Shaping a nanobody against a bacterial ASCH domain protein

The site on this bacterial ASCH domain-containing protein mixes greasy side chains with charged ones, many of them acidic, across helices and loops. Covering nonpolar surface is generally favorable, but stripping water from a charged group is costly unless a new partner takes its place. A binder has to manage both at once.

Target sequence: MKILSIKQPWAWLIVEGLKDVENRTWYTNFRGKFLVHAGKSFDDLGYYYLLHWGNTKEKKAISEMLPSKSDFYKGGIVGISEVVNCVTKSESIWFEGPFGFMLGESRPLDFIPLKGKLGFFESEELKIFTAKSCKILKDNSVKIAEDEMMEGGTGGSRE

Starting nanobody sequence: QVKLQESGGGLVQPGESLTLSCAVSVRLESLNYLGWYRQAPGKQREMVASILLSGSAKYLDSVKGRFTVSRDNTKNTVKLQMNSLKPEDTAIYYCNALRIKGGVLSEYWGQGTQVTVSS

Structure prediction before any mutation:
């Protein structure tokens, strides 16, 4: 299964189902499930902005849901998501561009320490945990995560 | 529509325990926030405990260490384990849920269940 490294607090927003776009400077043809990796870096300015970013009920609710800065997991897998499209325009409040990865259903997973890499990547270490990750997704239709990990060759991003 | 139904309230003595349960009519994974609020006579409604999709929980300071919120995605239920109950915990307890999608916040409330801790 492919993995994408994302800075906190943005990775947290994705896996909690609050953020439906991941912004990148590069286009991707990848579509499908991927593991959300929380990078070691933290976006301090972004976090401060989110604490005070707006007056709508949605924005205030999100600000109140944010954990304390020290409570974010960093340097590992925090969840699973899906790229359903890659766009240059979107009405999502999360879209900034120039490219937006439009995200399908996102879910948190138990934390798995892992070094991050640029772009989409795969990890041989993570193949050992595939069965556990699929149990967390539990449903008659959960085989996709295991099949993708079993297909894992060197998938790469141009970044 | 999302429907929330609380159960498990009642009359107890100080120091005793109760477990509140909230049955939810949709998959819990479709809701960003699940929580318990309470309202004592003559007071404003206050958040007691909340739990996110990840299982991350927050608590009112006066209940930390005594109350535990949990979610069971397979049974579509949210529970509040209340230990070492005190008379000041006497209130109507409400289950609450938020769904945030596409810039729209939807808020859902149960009808409440009475918890009374005798003095």
């Amino acid at each position: 299964m492919k993995i994408l490294s994302i800075k906190q607090p943005w990775a947290w927003l994705i896996v909690e189902g609050l953020k439906d776009v991941e912004n990148r400077t590069w286009y991707t043809n990848f579509r499908g499930k991927f593991l959300v990796h929380a990078g070691k870096s933290f976006d301090d300015l972004g976090y401060y902005y989110l604490l005070h970013w707006g007056n709508t009920k949605e924005k205030k609710a999100i600000s109140e849901m944010l954990p304390s800065k020290s409570d974010f997991y960093k340097g590992g897998i925090v969840g699973i998501s899906e790229v359903v499209n890659c766009v240059t325009k979107s009405e999502s409040i999360w879209f900034e561009g120039p490219f937006g990865f439009m995200l399908g259903e996102s879910r948190p997973l138990d934390f798995i320490p892992l070094k991050g890499k640029l772009g989409f990547f795969e990890s041989e270490e993570l193949k050992i945990f595939t069965a556990k990750s699929c149990k967390i997704l539990k449903d008659n239709s959960v085989k996709i995560a295991e099949d993708e990990m079993m297909e894992g060759g060197t998938g790469g991003s141009r970044e | 529509q999302v429907k929330l139904q609380e159960s498990g309230g009642g009359l107890v003595q100080p120091g005793e325990s109760l477990t509140l349960s909230c049955a939810v009519s949709v998959r819990l994974e479709s809701l960003n926030y699940l929580g318990w609020y309470r309202q004592a006579p003559g007071k404003q409604r206050e958040m007691v405990a909340s739990i996110l999709l990840s299982g991350s929980a927050k608590y009112l300071d006066s209940v930390k260490g005594r109350f535990t919120v949990s979610r069971d995605n397979t049974k579509n239920t949210v529970k509040l384990q209340m230990n070492s109950l005190k008379p000041e915990d006497t209130a109507i307890y409400y289950c609450n849920a938020l769904r945030i999608k596409g810039g729209v916040l939807s808020e859902y409330w149960g009808q409440g269940t009475q918890v009374t801790v005798s003095s």

Residues are numbered sequentially along each chain, not by an antibody scheme. All structures and outcomes here are predictions from a structural model, plausible but untested by experiment.

The starting nanobody uses all three binding loops. In CDR1, Asn32 hydrogen-bonds to the backbone of target Glu16, and Tyr33 rests on target Met65. In CDR2, Leu52, Leu53 and Ser54 gather around target Glu16, while Lys58 hydrogen-bonds to the backbone of target Glu64 and Leu66. In CDR3, Leu98, Ile100 and Leu105 lie along the target helix spanning Lys57 to Met65. Each candidate is made from the best design so far and compared with it.

Candidate 1. The edit L52I, in CDR2, gives higher predicted affinity. Isoleucine touches the same target residues as leucine: Trp12, Glu16 and Met65. The contacts therefore do not explain the gain, though branching closer to the backbone may fit this largely nonpolar patch better. Ile52 is carried forward.

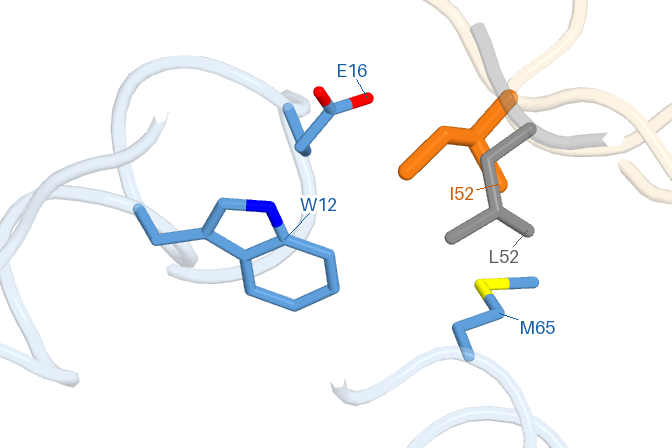
L52I, with the old side chain in gray, the new one in orange, and target Trp12, Glu16 and Met65 in blue. Dashes in these pictures mark polar contacts in a single prediction; the description keeps to bonds found in a majority of the models.

Candidate 2. With I52W at the same position, predicted affinity is far lower. Isoleucine sits against target Trp12, Glu16 and Met65, whereas the tryptophan variant cannot be placed reliably on the target. The double ring is probably too large for a space that accepts leucine or isoleucine. Ile52 stays.

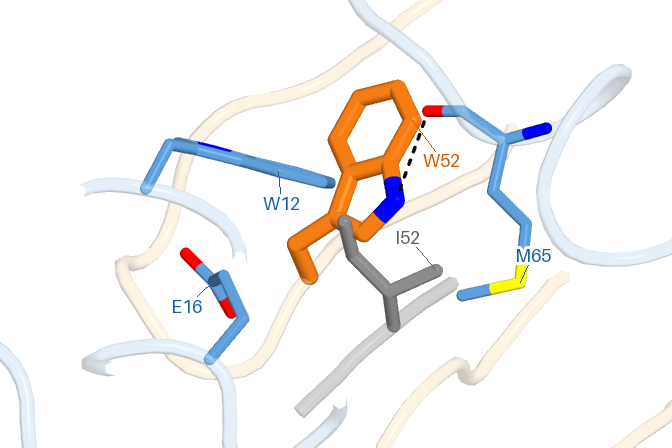
I52W beside target Trp12, Glu16 and Met65.

Candidate 3. Next door in CDR2, L53V lowers predicted affinity sharply. Leu53 lies against target Glu16 and Pro108 and makes a backbone hydrogen bond to Glu16. With valine, no dependable binding arrangement emerges. The shorter side chain may fail to reach the proline, or its branching may disturb the loop backbone. Leucine is retained.

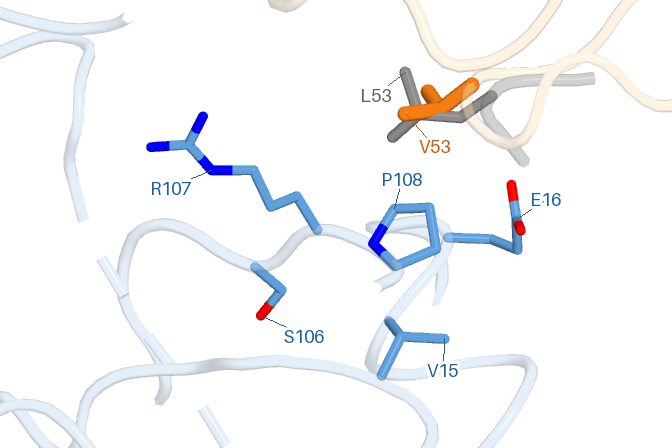
L53V near target Val15, Glu16, Arg107 and Pro108.

Candidate 4. Pairing S54V in CDR2 with G103K in CDR3 makes predicted affinity much lower. Ser54 hydrogen-bonds to target Glu16 through both backbone and side chain and touches target Pro108, while Gly103 only grazes target Glu58. The variant's contacts are uncertain. Losing the serine hydroxyl beside a carboxylate is a plausible cause, but the two edits cannot be separated, and neither is kept.

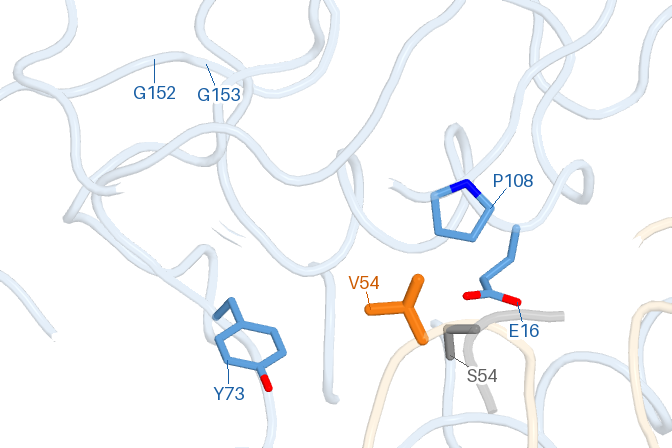
S54V with nearby target residues, including Glu16, Tyr73 and Pro108.

Candidate 5. Predicted affinity is far lower after I100M in CDR3. Ile100 contacts target Leu18 and Glu58, and the methionine variant has no well-defined position on the target. Both side chains are hydrophobic, so shape may be the issue: methionine is longer, unbranched and costlier to hold still. Ile100 remains.

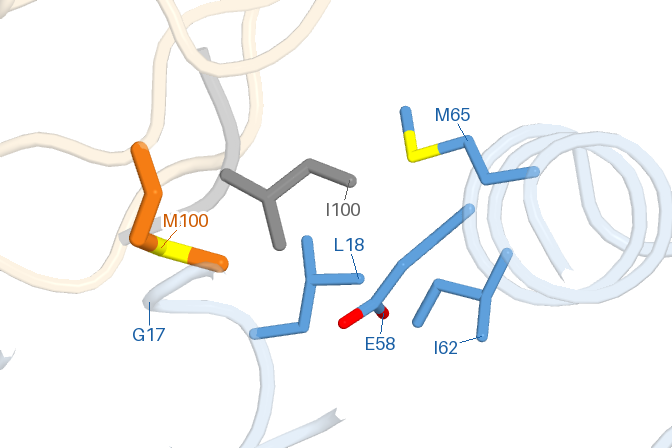
I100M laid onto the earlier design's pose, with target Leu18, Glu58, Ile62 and Met65.

Candidate 6. Back in CDR2, L53F yields lower predicted affinity, though the drop is smaller than with valine. Leucine's fit against target Glu16 and Pro108 gives way to an uncertain complex. Phenylalanine may preserve some nonpolar reach while its flat ring fits less well. The edit is dropped.

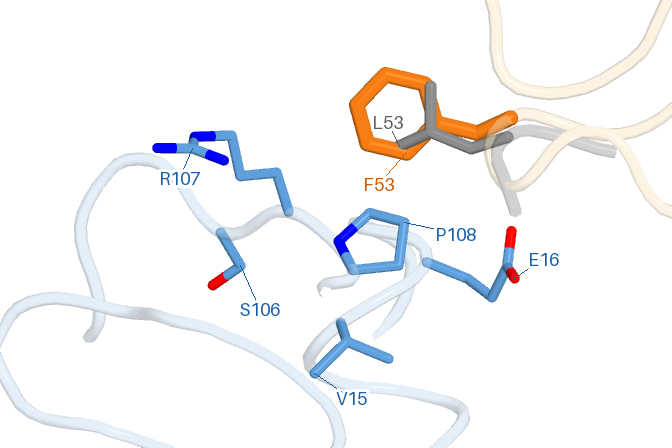
L53F alongside target Val15, Glu16, Arg107 and Pro108.

Candidate 7. The CDR2 edits I52L and L53R together leave predicted affinity much lower. The earlier contacts with target Trp12, Glu16, Met65 and Pro108 can no longer be assigned with confidence. Restoring Leu52 undoes an earlier gain, and arginine may add a penalty by bringing positive charge near target Arg107. How the loss divides between them is unclear, and Ile52 and Leu53 both stay.

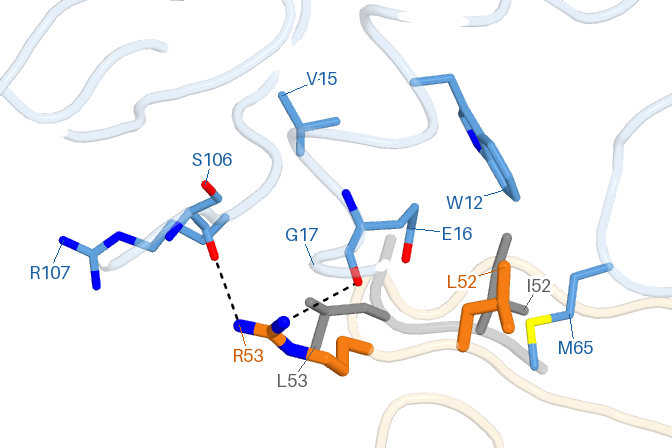
I52L and L53R among target Trp12, Glu16, Met65 and Arg107.

Candidate 8. In CDR3, L105G sends predicted affinity far lower. Leu105 leans on target Glu58, and without it the model finds no convincing placement for the nanobody. Glycine removes the side chain and loosens the backbone, either of which could unsettle the loop. Leu105 is kept.

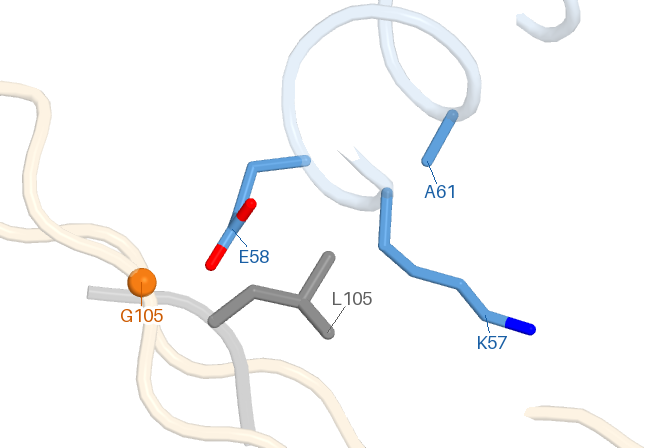
L105G next to target Lys57, Glu58 and Ala61.

Candidate 9. Pairing S30R in CDR1 with G103F in CDR3 makes predicted affinity far higher. Ser30 has no lasting contact, whereas Arg30 touches target Asp147 and forms a salt bridge with target Glu151. Where Gly103 only brushes target Glu58, Phe103 nestles among target Trp53, Glu58, Lys59, Ile62, Ile93 and Trp94, a pocket whose aromatic and aliphatic walls should suit a phenyl ring. The nanobody also shifts: its Arg27 meets target Asp147, and its Leu105 gains contact with target Lys57 and a backbone hydrogen bond to target Glu58, which its Ile100 no longer touches. This candidate alone cannot apportion the credit. Both edits are carried forward.

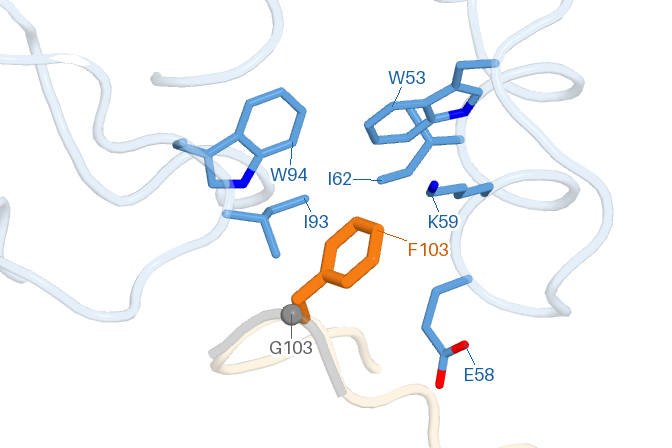
G103F with target Trp53, Glu58, Lys59, Ile62, Ile93 and Trp94.

Candidate 10. With S54N in CDR2 and L105N in CDR3, predicted affinity is much lower. Beforehand, Ser54 hydrogen-bonds to target Glu16 and Leu105 lies along target Lys57 and Glu58. Afterward, the interface is too uncertain to describe. Asparagine may have unsuitable geometry at the first position or be too polar at the second. Neither edit is adopted.

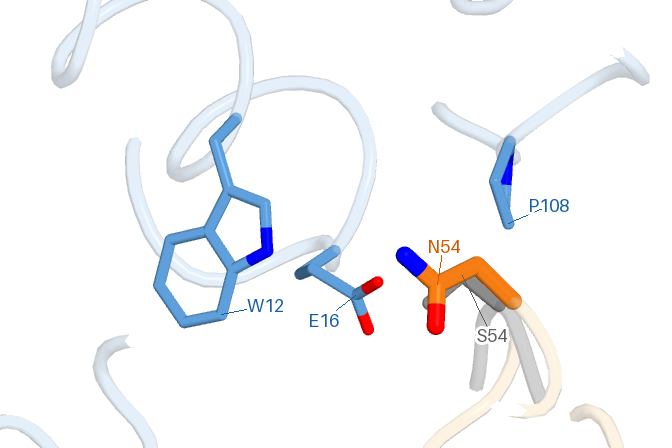
S54N laid onto the earlier design's pose, with target Trp12, Glu16 and Pro108.

Candidate 11. The CDR3 reversion F103G gives far lower predicted affinity. The ring's contacts in the pocket dwindle to a glancing touch on target Glu58, and a new salt bridge between binder Glu107 and target Lys57 does not compensate. Because Arg30 is still present, this isolates a large contribution from Phe103, which stays.

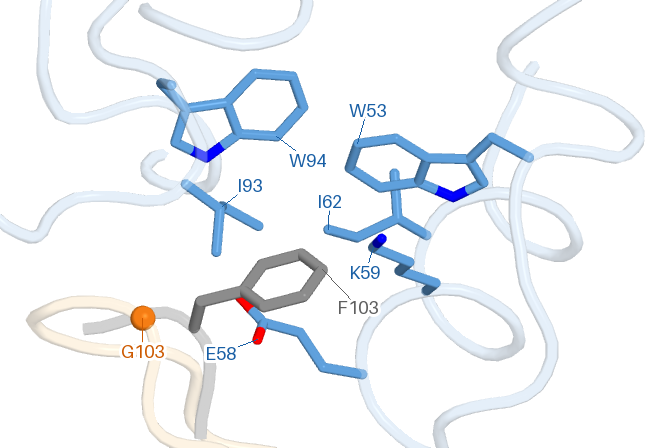
F103G amid target Trp53, Glu58, Lys59, Ile62, Ile93 and Trp94.

Candidate 12. Predicted affinity falls steeply with Y33D in CDR1. Aspartate still touches target Met65, as tyrosine does, but the nanobody shifts. Its Arg30 loses the salt bridge to target Glu151, its Phe103 parts from target Trp94, and its Leu105 loses the hydrogen bond to target Glu58. A small charged group is probably a poor partner for methionine, with effects that spread across the interface. Tyr33 remains.

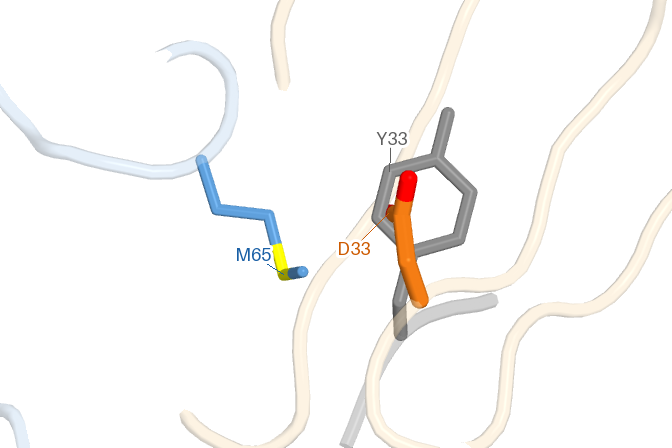
Y33D beside target Met65.

Candidate 13. Combining R30L in CDR1 with F103I in CDR3 results in much lower predicted affinity. Leu30 keeps neither of arginine's contacts with target Asp147 and Glu151, and Ile103 reaches only Ile93 in the target pocket. As the nanobody moves, its Glu107 pairs with target Lys57 and its Leu105 loses the hydrogen bond to target Glu58. Hydrophobicity alone seems insufficient to fill the pocket, although either edit could contribute to the loss. Both are discarded.

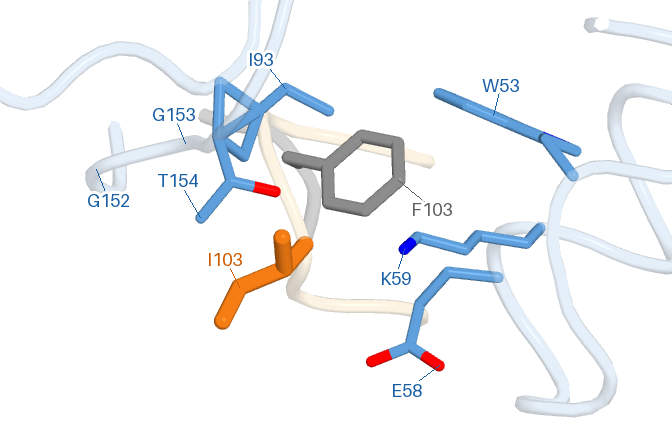
F103I with target residues including Trp53, Glu58, Lys59 and Ile93.

Candidate 14. The edit F103Y adds a hydroxyl to the CDR3 ring, and predicted affinity is far lower. Tyrosine keeps target Ile93 and Trp94 and hydrogen-bonds to target Asp20 and Ser92, but leaves target Trp53, Glu58, Lys59 and Ile62. The accompanying shift breaks binder Arg27's packing against target Asp147, binder Arg30's salt bridge and binder Leu105's backbone hydrogen bond. The hydroxyl appears to draw the ring toward polar partners, so the new hydrogen bonds may cost more than they return. Phe103 is retained.

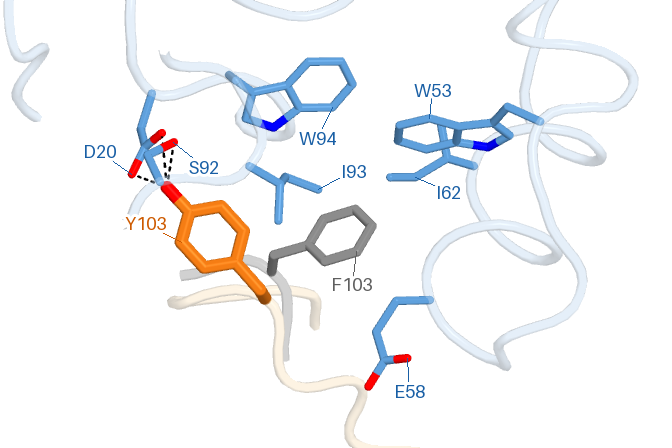
F103Y with target Asp20, Trp53, Ile62, Ser92, Ile93 and Trp94.

Candidate 15. In CDR2, S54R lowers predicted affinity greatly. Serine's hydrogen bonds to target Glu16 and its contact with target Pro108 give way to an unresolved interface. Arginine can pair with glutamate in principle, but is probably too long here. The valine and asparagine candidates also fit a need for a small hydroxyl side chain, though each carries a second edit. Ser54 stays.

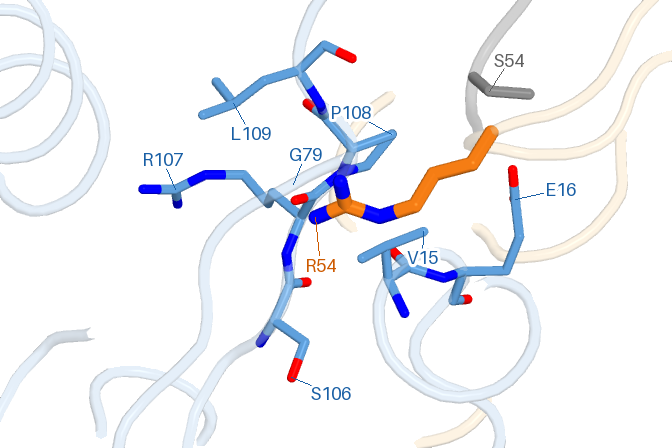
S54R laid onto the earlier design's pose, near target Val15, Glu16, Arg107 and Pro108.

Candidate 16. After R27V in CDR1 and L105T in CDR3, predicted affinity is much lower. Arg27 touches target Lys143 and forms salt bridges with target Glu146 and Asp147, while Leu105 lies against target Lys57 and Glu58. The variant has no trustworthy placement. Valine cannot form salt bridges and threonine offers less nonpolar surface than leucine, so either could be responsible. Neither is kept.

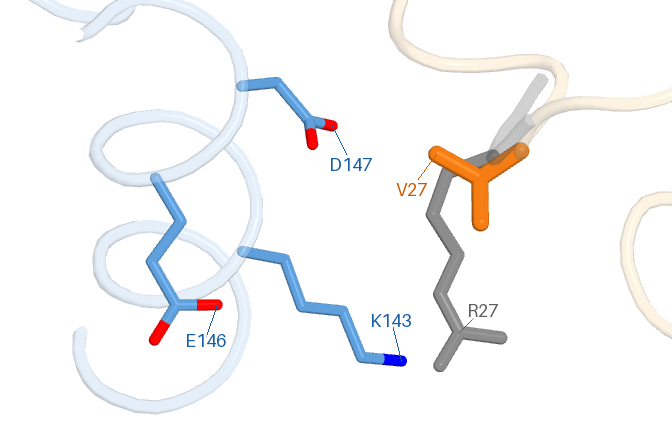
R27V near target Lys143, Glu146 and Asp147.

Candidate 17. With S56Y in CDR2, predicted affinity is higher. Ser56 makes no persistent contact, whereas tyrosine rests against target Pro67 and Asp71 and hydrogen-bonds to both Asp71 and the backbone of target Ser68. Binder Leu98 also regains contact with target Met65. The likely advantage is that the ring covers the proline while carrying its hydroxyl to polar partners beyond serine's reach. Tyr56 is carried forward.

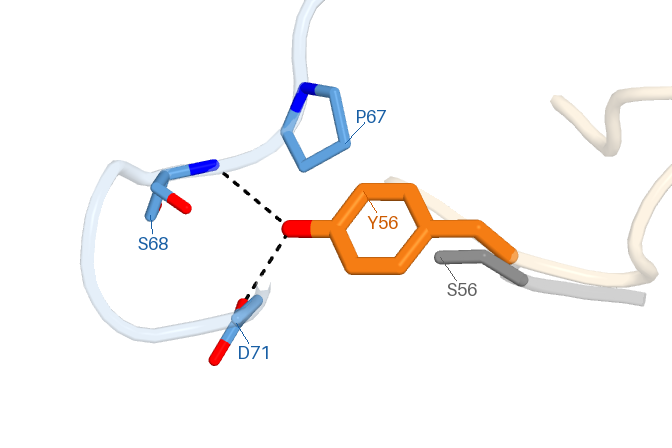
S56Y with target Pro67, Ser68 and Asp71.

The best design overall is candidate 17, which carries S30R, L52I, S56Y and G103F. Its predicted affinity is far higher than that of the starting nanobody, and its interface is modelled with confidence.

Final sequence: QVKLQESGGGLVQPGESLTLSCAVSVRLERLNYLGWYRQAPGKQREMVASIILSGYAKYLDSVKGRFTVSRDNTKNTVKLQMNSLKPEDTAIYYCNALRIKGFVLSEYWGQGTQVTVSS

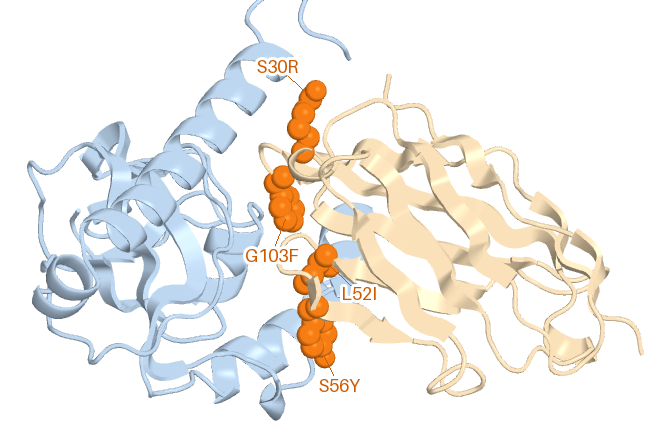
The whole final complex, with the target in pale blue, the binder in pale orange and the side chains that differ from the start as orange spheres.

The predictions favor a binder that fits the target's nonpolar patches closely. In CDR3, that means phenylalanine at position 103, in the pocket lined by target Trp53, Ile62, Ile93 and Trp94, supported by isoleucine at 100 and leucine at 105. Around target Glu16, CDR2 does best with isoleucine at 52, leucine at 53 and a small hydrogen-bonding serine at 54. Tyrosine suits binder position 33, against target Met65, and position 56, where both ring and hydroxyl find partners.

Arginines at binder positions 27 and 30 complement the acidic stretch around target Asp147, but the evidence is weaker: neither is edited alone, and only Arg27 has a steady contact in the final model. Binder Asn32, Lys58 and Leu98 also sit in the interface, with no alternatives tested.

The predictions disfavor much greater bulk at binder positions 52 and 54, swapping the leucine at 53, methionine at 100, an acid at 33 and glycine at 105. At 103, they disfavor both removing the ring and adding a hydroxyl to it. They favor new polar contacts where these extend the interface and leave the existing packing in place.